# Reading the interface between a minibinder and a KTSC domain

The surface covered by this 84-residue minibinder lies across two helices of its target, a KTSC domain-containing protein, and extends onto nearby loops. It presents a mixture of aromatic, small polar and charged side chains.

Target sequence: MERYGNLGGNSNVARYEISADSIIVEFGDGSQYLYDGTRPGQESVADLQRFARAGQGLNSYISRVVRKNYARKLR

Starting binder sequence: QLKKFPFREVIEKSFEIAKKKDPGNKKAKKAFEKLLELAKKNPKLGKKNVGLDEVGDIAGEVFPDDPNLLNQLYSFLMLFFIQN

In silico complex, binder last:
Amino acid sequence: MERYGNLGGNSNVARYEISADSIIVEFGDGSQYLYDGTRPGQESVADLQRFARAGQGLNSYISRVVRKNYARKLR
Amino acid sequence: QLKKFPFREVIEKSFEIAKKKDPGNKKAKKAFEKLLELAKKNPKLGKKNVGLDEVGDIAGEVFPDDPNLLNQLYSFLMLFFIQN
Repeated sequence: MERYGNLGGNSNVARYEISADSIIVEFGDGSQYLYDGTRPGQESVADLQRFARAGQGLNSYISRVVRKNYARKLR
Repeated sequence: QLKKFPFREVIEKSFEIAKKKDPGNKKAKKAFEKLLELAKKNPKLGKKNVGLDEVGDIAGEVFPDDPNLLNQLYSFLMLFFIQN
């Protein structure tokens, strides 16, 4: 998994793993969530990947836009 | 904090980006106008240094039931933070 840039300095996102059509996001408590083309769907996955690479806004985007629409909680 | 700016400045400049990138989007225009009015009516908020997560959370409080609008606002906010 790749370290999240955390350019705002106060995100709870720790790491992420980008795949072709999915992303796994790890939070500071060790929890991990899979987002894919089934949930939340491919347009949202592309946005999640863009925020992850940017190193800012990912936590807010998840909490405000994606919410509970993840494919699977992995941990 | 590496990438934080005054809330009013973030809204003003993101609004200019939205007008350039999507000039026909009346819903986004009205949303930015409302956020800017909030910053003007609340000077302490307008002067608060915010990152993308913080300004996104504020937008989410103002527009809690419109995820499509929020998605659009996040895109313009992101462009501001990338460019600055």

At the outset, binder helix 4 runs past the target's Gly57, Ser60 and Arg64, while helix 5 faces the target's Phe51, Tyr61 and Val65. Each variant is compared with the parent, meaning the best design up to that point. All structures and outcomes here are predictions from a model, and none has been checked by experiment.

## 1. D57L

D57L is predicted to be severely damaging. In the parent, Asp57 on helix 4 hydrogen-bonds to target Ser60 and forms a salt bridge with target Arg64. A leucine side chain can do neither, which may explain the result, although the model cannot place this variant reliably on the target.

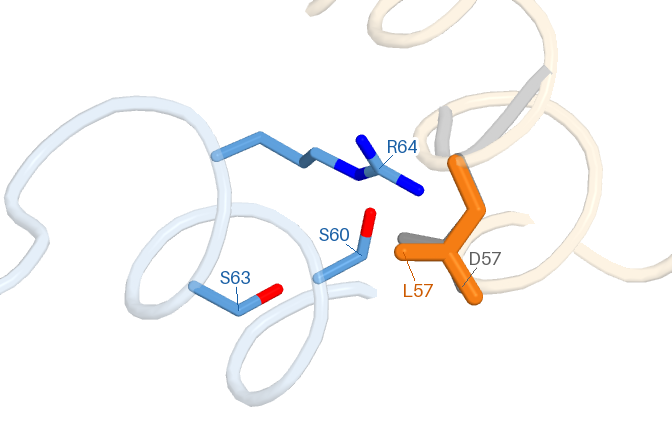
D57L overlaid on the parent's pose near target Ser60, Ser63 and Arg64, with the old side chain gray, the new one orange and target residues blue. These views use one predicted model apiece and draw its polar contacts as dashes; the text counts only contacts that most of the models share.

## 2. N71R

N71R is predicted to be highly advantageous and becomes the parent. Asn71, on binder helix 5, hydrogen-bonds to target Tyr61, whereas arginine lies against both Tyr61 and Val65. Its longer side chain probably covers this nonpolar patch better, and it brings a positive charge toward the target's Glu43 and Asp47.

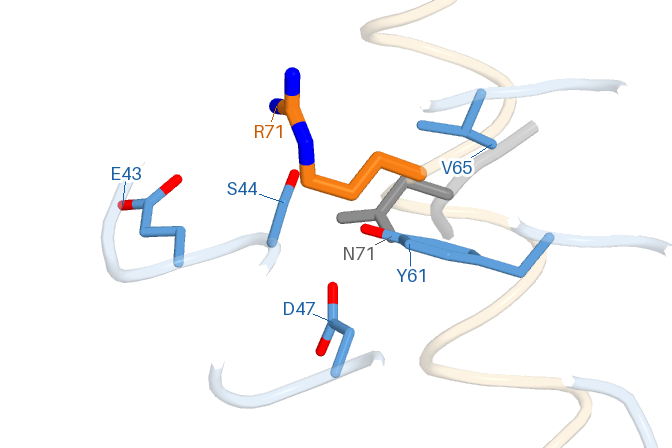
N71R with target Glu43, Asp47, Tyr61 and Val65.

## 3. L52Q

With L52Q, the design is predicted to bind much more weakly. Leu52, on binder helix 4, rests against target Phe51, Gln56 and Gly57. Glutamine keeps those neighbours, but a backbone hydrogen bond to Gln56 disappears. The likelier cost is placing a polar amide in a spot suited to hydrocarbon.

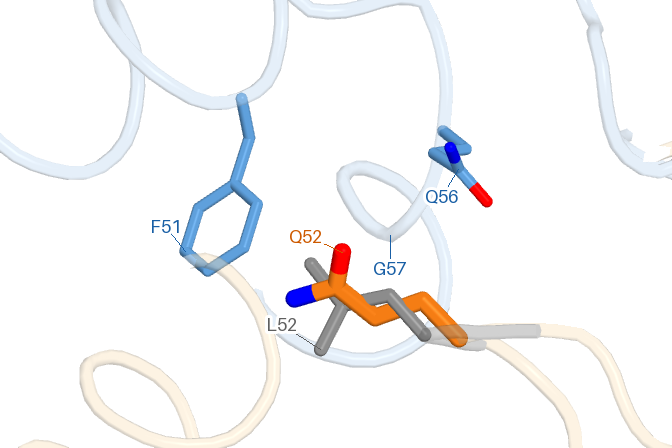
L52Q beside target Phe51, Gln56 and Gly57.

## 4. D57W

By the model, D57W is far less likely to bind. Tryptophan touches target Ser60, Ser63 and Arg64, but gives up aspartate's hydrogen bonds to Ser60 and its salt bridge with Arg64. Together with D57L, this suggests that nonpolar bulk cannot substitute for a well-placed carboxylate.

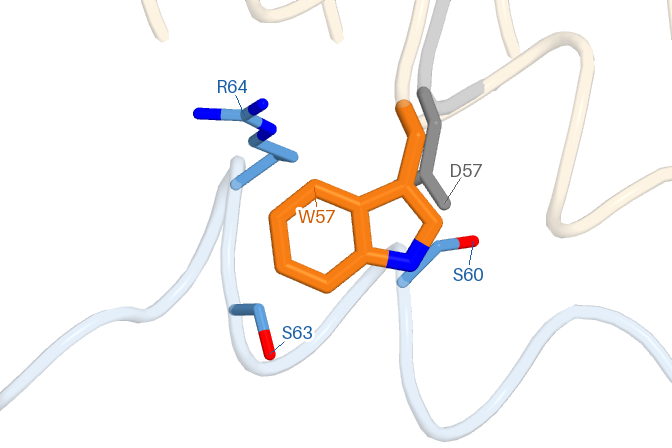
D57W with target Ser60, Ser63 and Arg64.

## 5. L52M

L52M is predicted to be helpful and is carried forward. Methionine meets the same target residues as leucine, Phe51, Gln56 and Gly57, and its flexible, nonpolar chain may fit them more comfortably. It loses the same backbone hydrogen bond as glutamine does, which points to polarity as the trouble with L52Q.

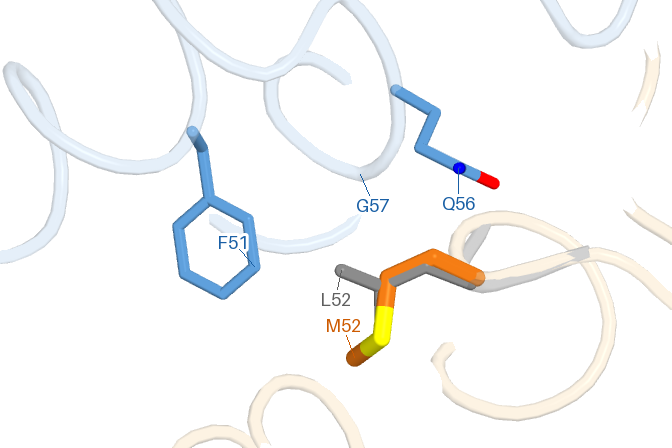
L52M against target Phe51, Gln56 and Gly57.

## 6. M78F

The M78F variant is predicted to bind more tightly and becomes the parent. Met78, on binder helix 5, contacts only target Phe51 at this stage, while phenylalanine also reaches Arg50 and Ala54. Broader coverage of this target helix is a plausible source of the gain.

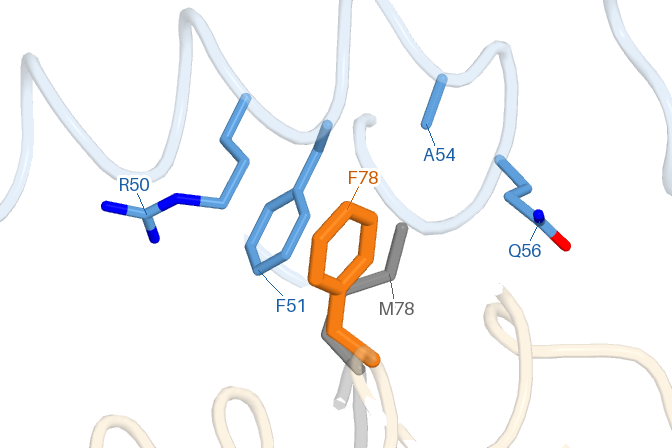
M78F near target Arg50, Phe51 and Ala54.

## 7. Y74F

Y74F is predicted to be harmful. The binder's Tyr74, on helix 5, sits among target Phe51, Ser60, Tyr61 and Val65, hydrogen-bonding to both the side chain and backbone of Ser60. Phenylalanine preserves the packing but lacks the hydroxyl for those bonds, so they appear to matter.

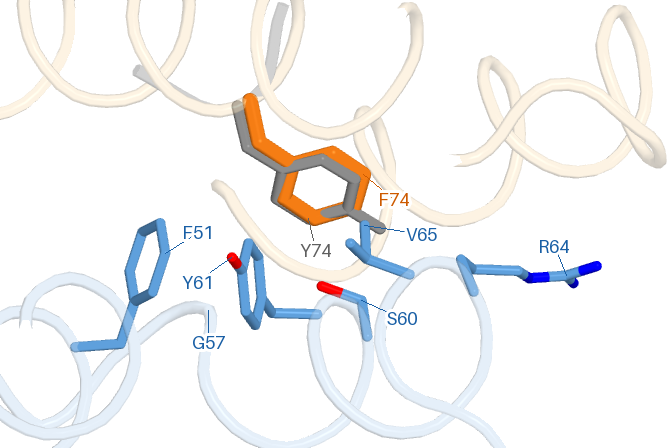
Y74F among target Phe51, Ser60, Tyr61, Arg64 and Val65.

## 8. Y74Q

Weaker binding is predicted for Y74Q. Glutamine hydrogen-bonds to target Ser60 and the backbone of Tyr61, but no longer touches Phe51 or Val65. This complements the previous variant: polar bonds without the ring also seem to do only part of tyrosine's job.

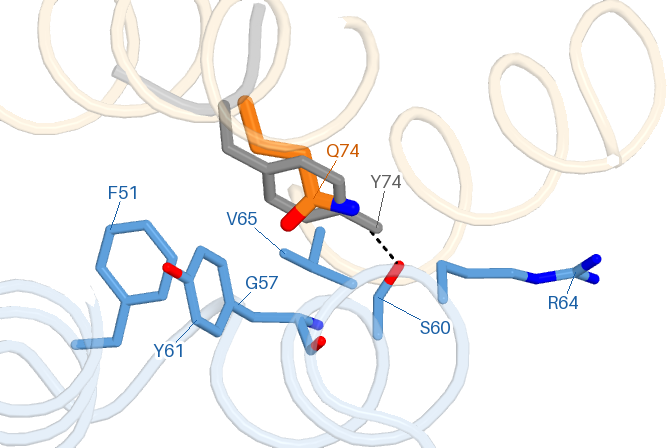
Y74Q with target Phe51, Ser60, Tyr61 and Val65.

## 9. F81H

F81H makes the design less likely to bind, by the model. Phe81, on binder helix 5, leans on target Gln56, which histidine only grazes. The smaller, more polar ring probably covers this loop less well.

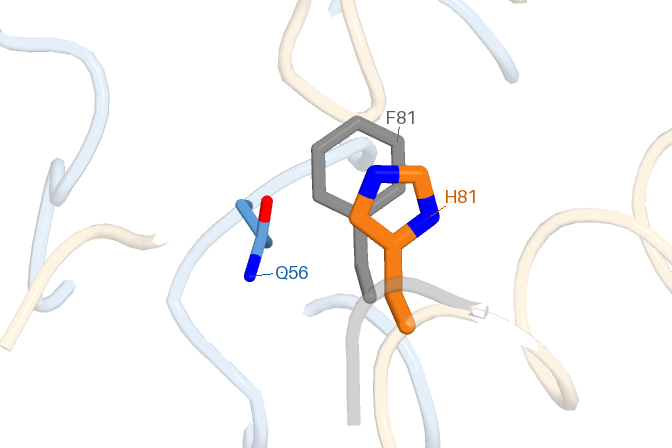
F81H beside target Gln56.

## 10. Y74L

Y74L is predicted to be very damaging. Leucine retains contact with target Tyr61 alone, losing the bonds to Ser60 and the rest of tyrosine's packing. Phenylalanine preserves the ring and glutamine some hydrogen bonding; leucine offers neither, which fits its larger penalty.

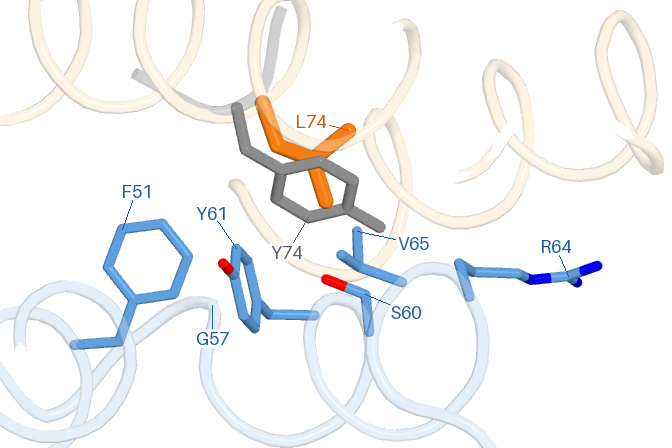
Y74L among target Phe51, Ser60, Tyr61 and Val65.

## 11. D65W

The model predicts much weaker binding for D65W. Neither aspartate nor tryptophan makes a lasting target contact from this binder loop, so direct contacts do not explain the result. Elsewhere, binder Lys3 and Tyr74 lose hydrogen bonds to the target backbone, which could reflect an indirect effect.

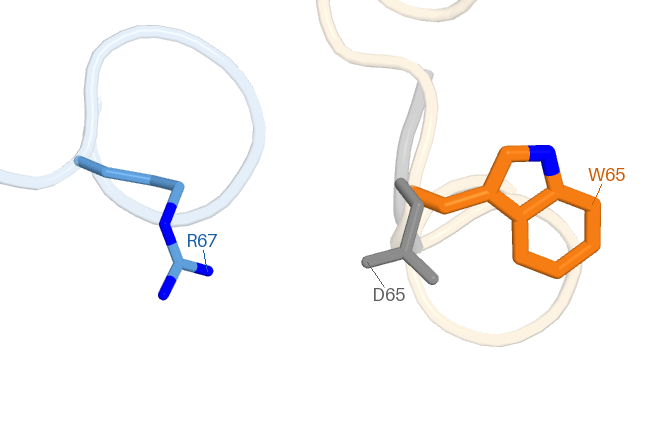
D65W with target Arg67.

## 12. R71Y

R71Y is predicted to be strongly harmful. In the current parent, Arg71 forms salt bridges with target Glu43 and Asp47 as well as touching Tyr61 and Val65. Tyrosine contacts Asp47 and Tyr61 but carries no charge, and a rigid, neutral ring is probably a poor match for this acidic patch.

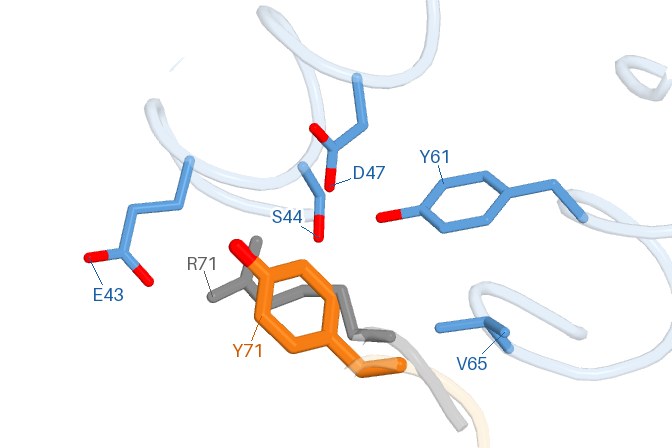
R71Y near target Glu43, Asp47, Tyr61 and Val65.

## 13. G51S

G51S is predicted to be advantageous and joins the parent. Binder Gly51, in the loop just before helix 4, has no consistent target partner, whereas serine touches target Gly8. Binder Asp53 also gains a hydrogen bond to the backbone of target Asn59. The small side chain may fill a gap or steady the loop.

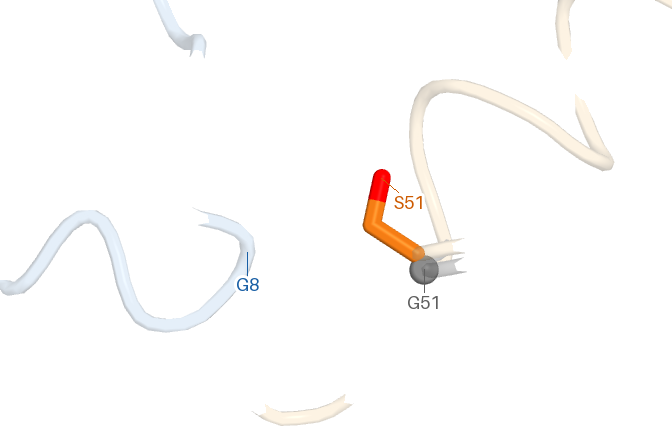
G51S beside target Gly8.

## 14. F78L

F78L is predicted to be tolerated, with no clear change, so the parent keeps Phe78. Leucine reaches the same target residues, Arg50, Phe51 and Ala54. Covering that patch apparently matters more than having an aromatic ring.

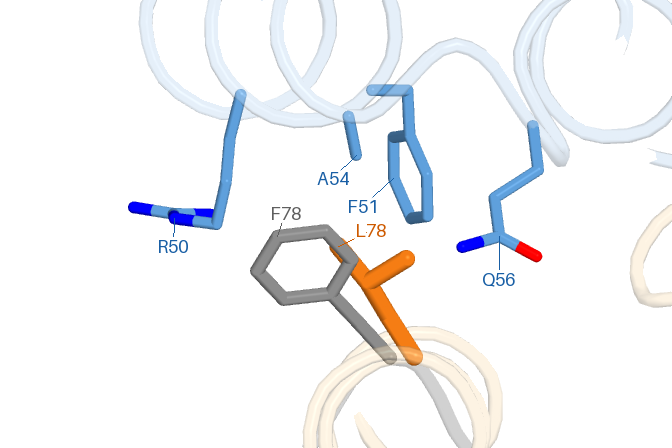
F78L against target Arg50, Phe51 and Ala54.

## 15. G60W

By the model, G60W is about as likely to bind as the parent and is not retained. Gly60, on binder helix 4, scarcely reaches target Arg64. Tryptophan lies against that arginine, but the salt bridge to it from binder Glu61 is lost, so gains and losses may cancel.

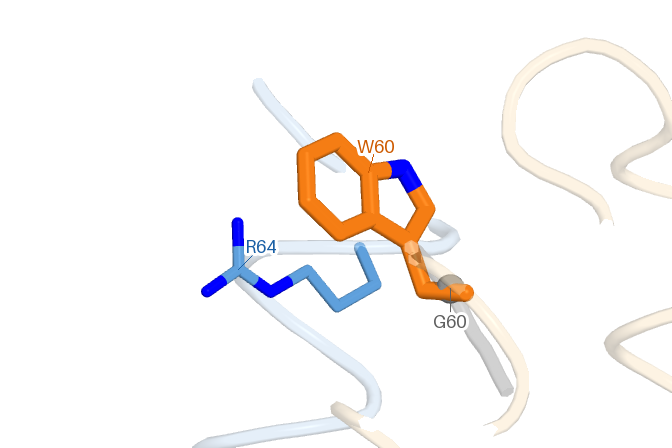
G60W next to target Arg64.

## 16. F81T

The F81T variant is predicted to bind far more weakly. Threonine still touches target Gln56, while hydrogen bonds from binder Asp53 and Asp57 shift or disappear. The contacts do not fully explain so large a drop. Threonine's small surface and its β-branching, which helices tend to disfavor, may both contribute.

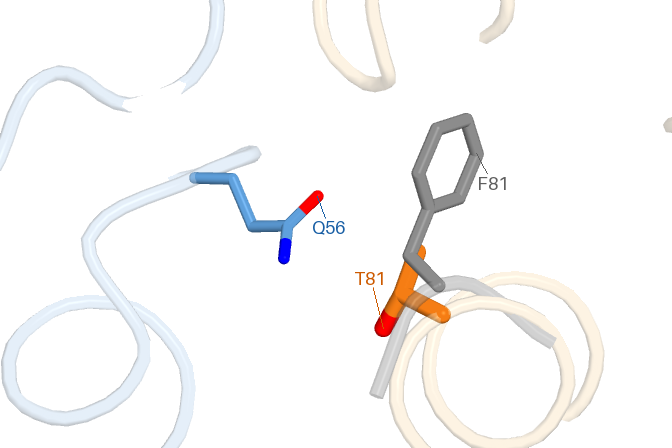
F81T with target Gln56.

## 17. F78Y

F78Y is predicted to be harmless but brings no gain, leaving the parent unchanged. Tyrosine covers target Arg50, Phe51 and Ala54 as phenylalanine does, and its added hydroxyl finds no hydrogen-bond partner on the target.

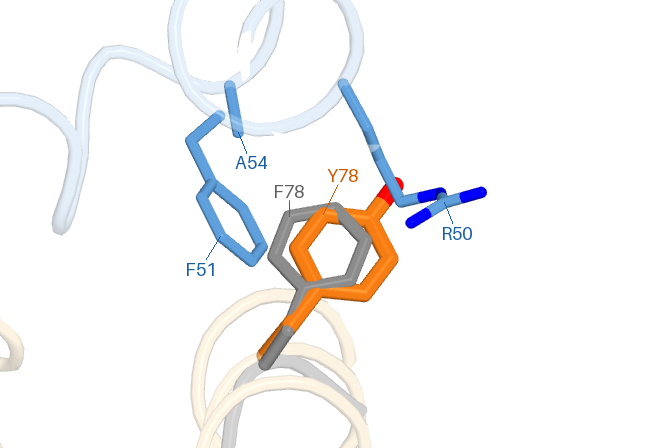
F78Y near target Arg50, Phe51 and Ala54.

## 18. R71K

Predicted binding is essentially unchanged by R71K, and Arg71 stays. Lysine lies along target Tyr61 and Val65 without the parent's salt bridge to target Glu43. That particular bridge therefore seems dispensable. What arginine and lysine share, and asparagine and tyrosine lack, is a long, flexible chain ending in a positive charge.

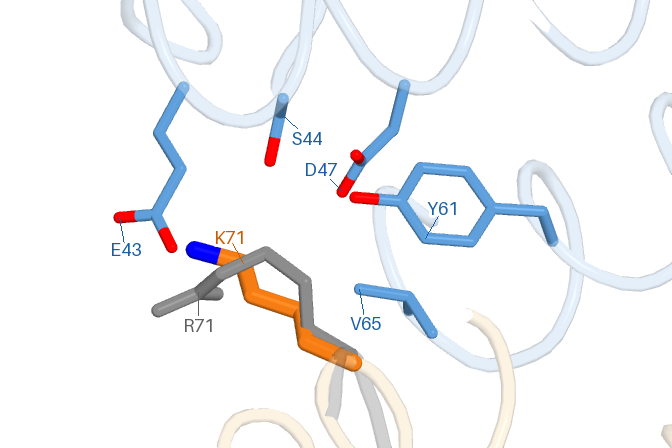
R71K with target Glu43, Asp47, Tyr61 and Val65.

## 19. F81Y

F81Y is predicted to be neutral and is not carried forward. Tyrosine maintains phenylalanine's contact with target Gln56. Set beside histidine and threonine, it suggests that a six-membered aromatic ring suits this position, with or without a hydroxyl.

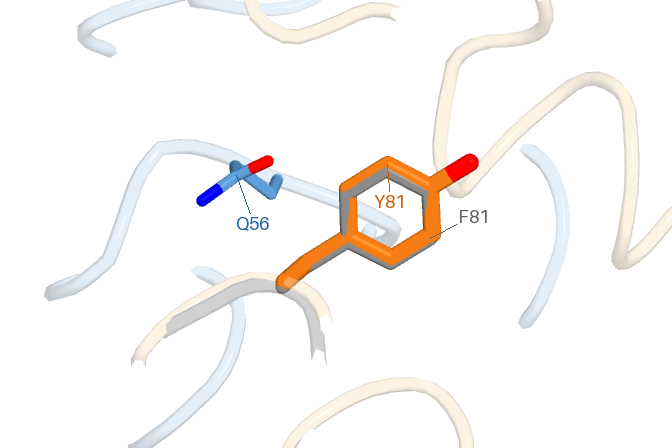
F81Y beside target Gln56.

## The final design

The best design overall is G51S+L52M+N71R+M78F. By the model, it is far more likely to bind than the starting design, and its interface is predicted with confidence.

Final binder sequence: QLKKFPFREVIEKSFEIAKKKDPGNKKAKKAFEKLLELAKKNPKLGKKNVSMDEVGDIAGEVFPDDPNLLRQLYSFLFLFFIQN

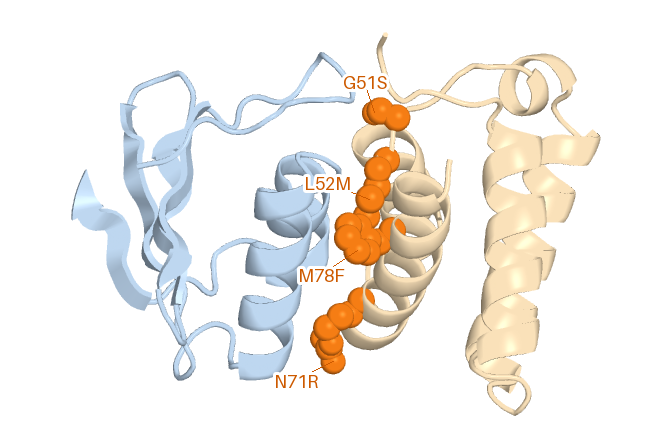
The whole final complex, with the target pale blue, the binder pale orange and the side chains of G51S+L52M+N71R+M78F as orange spheres.

## What this target wants from a binder

The predictions favor an interface organized around the target's Ser60 and its neighbouring nonpolar surface. Binder position 74 is best served by tyrosine, which both bonds to that serine and packs against target Phe51, Tyr61 and Val65. Binder position 57 favors aspartate, which engages target Ser60 and Arg64 together.

Around these, the model prefers methionine at binder position 52 and phenylalanine, leucine or tyrosine at 78, both near target Phe51. It favors phenylalanine or tyrosine at binder position 81, against target Gln56, and arginine or lysine at binder position 71, between target Tyr61 and the acidic patch. Serine is preferred to glycine at binder position 51.

On the binder, the predictions argue against trading the charges at 57 or 71 for neutral bulk, removing the ring or hydroxyl at 74, and using a polar amide at 52 or a smaller polar residue at 81. They also disfavor tryptophan in place of Asp65, a reminder that a position with no lasting target contact is not necessarily free to change.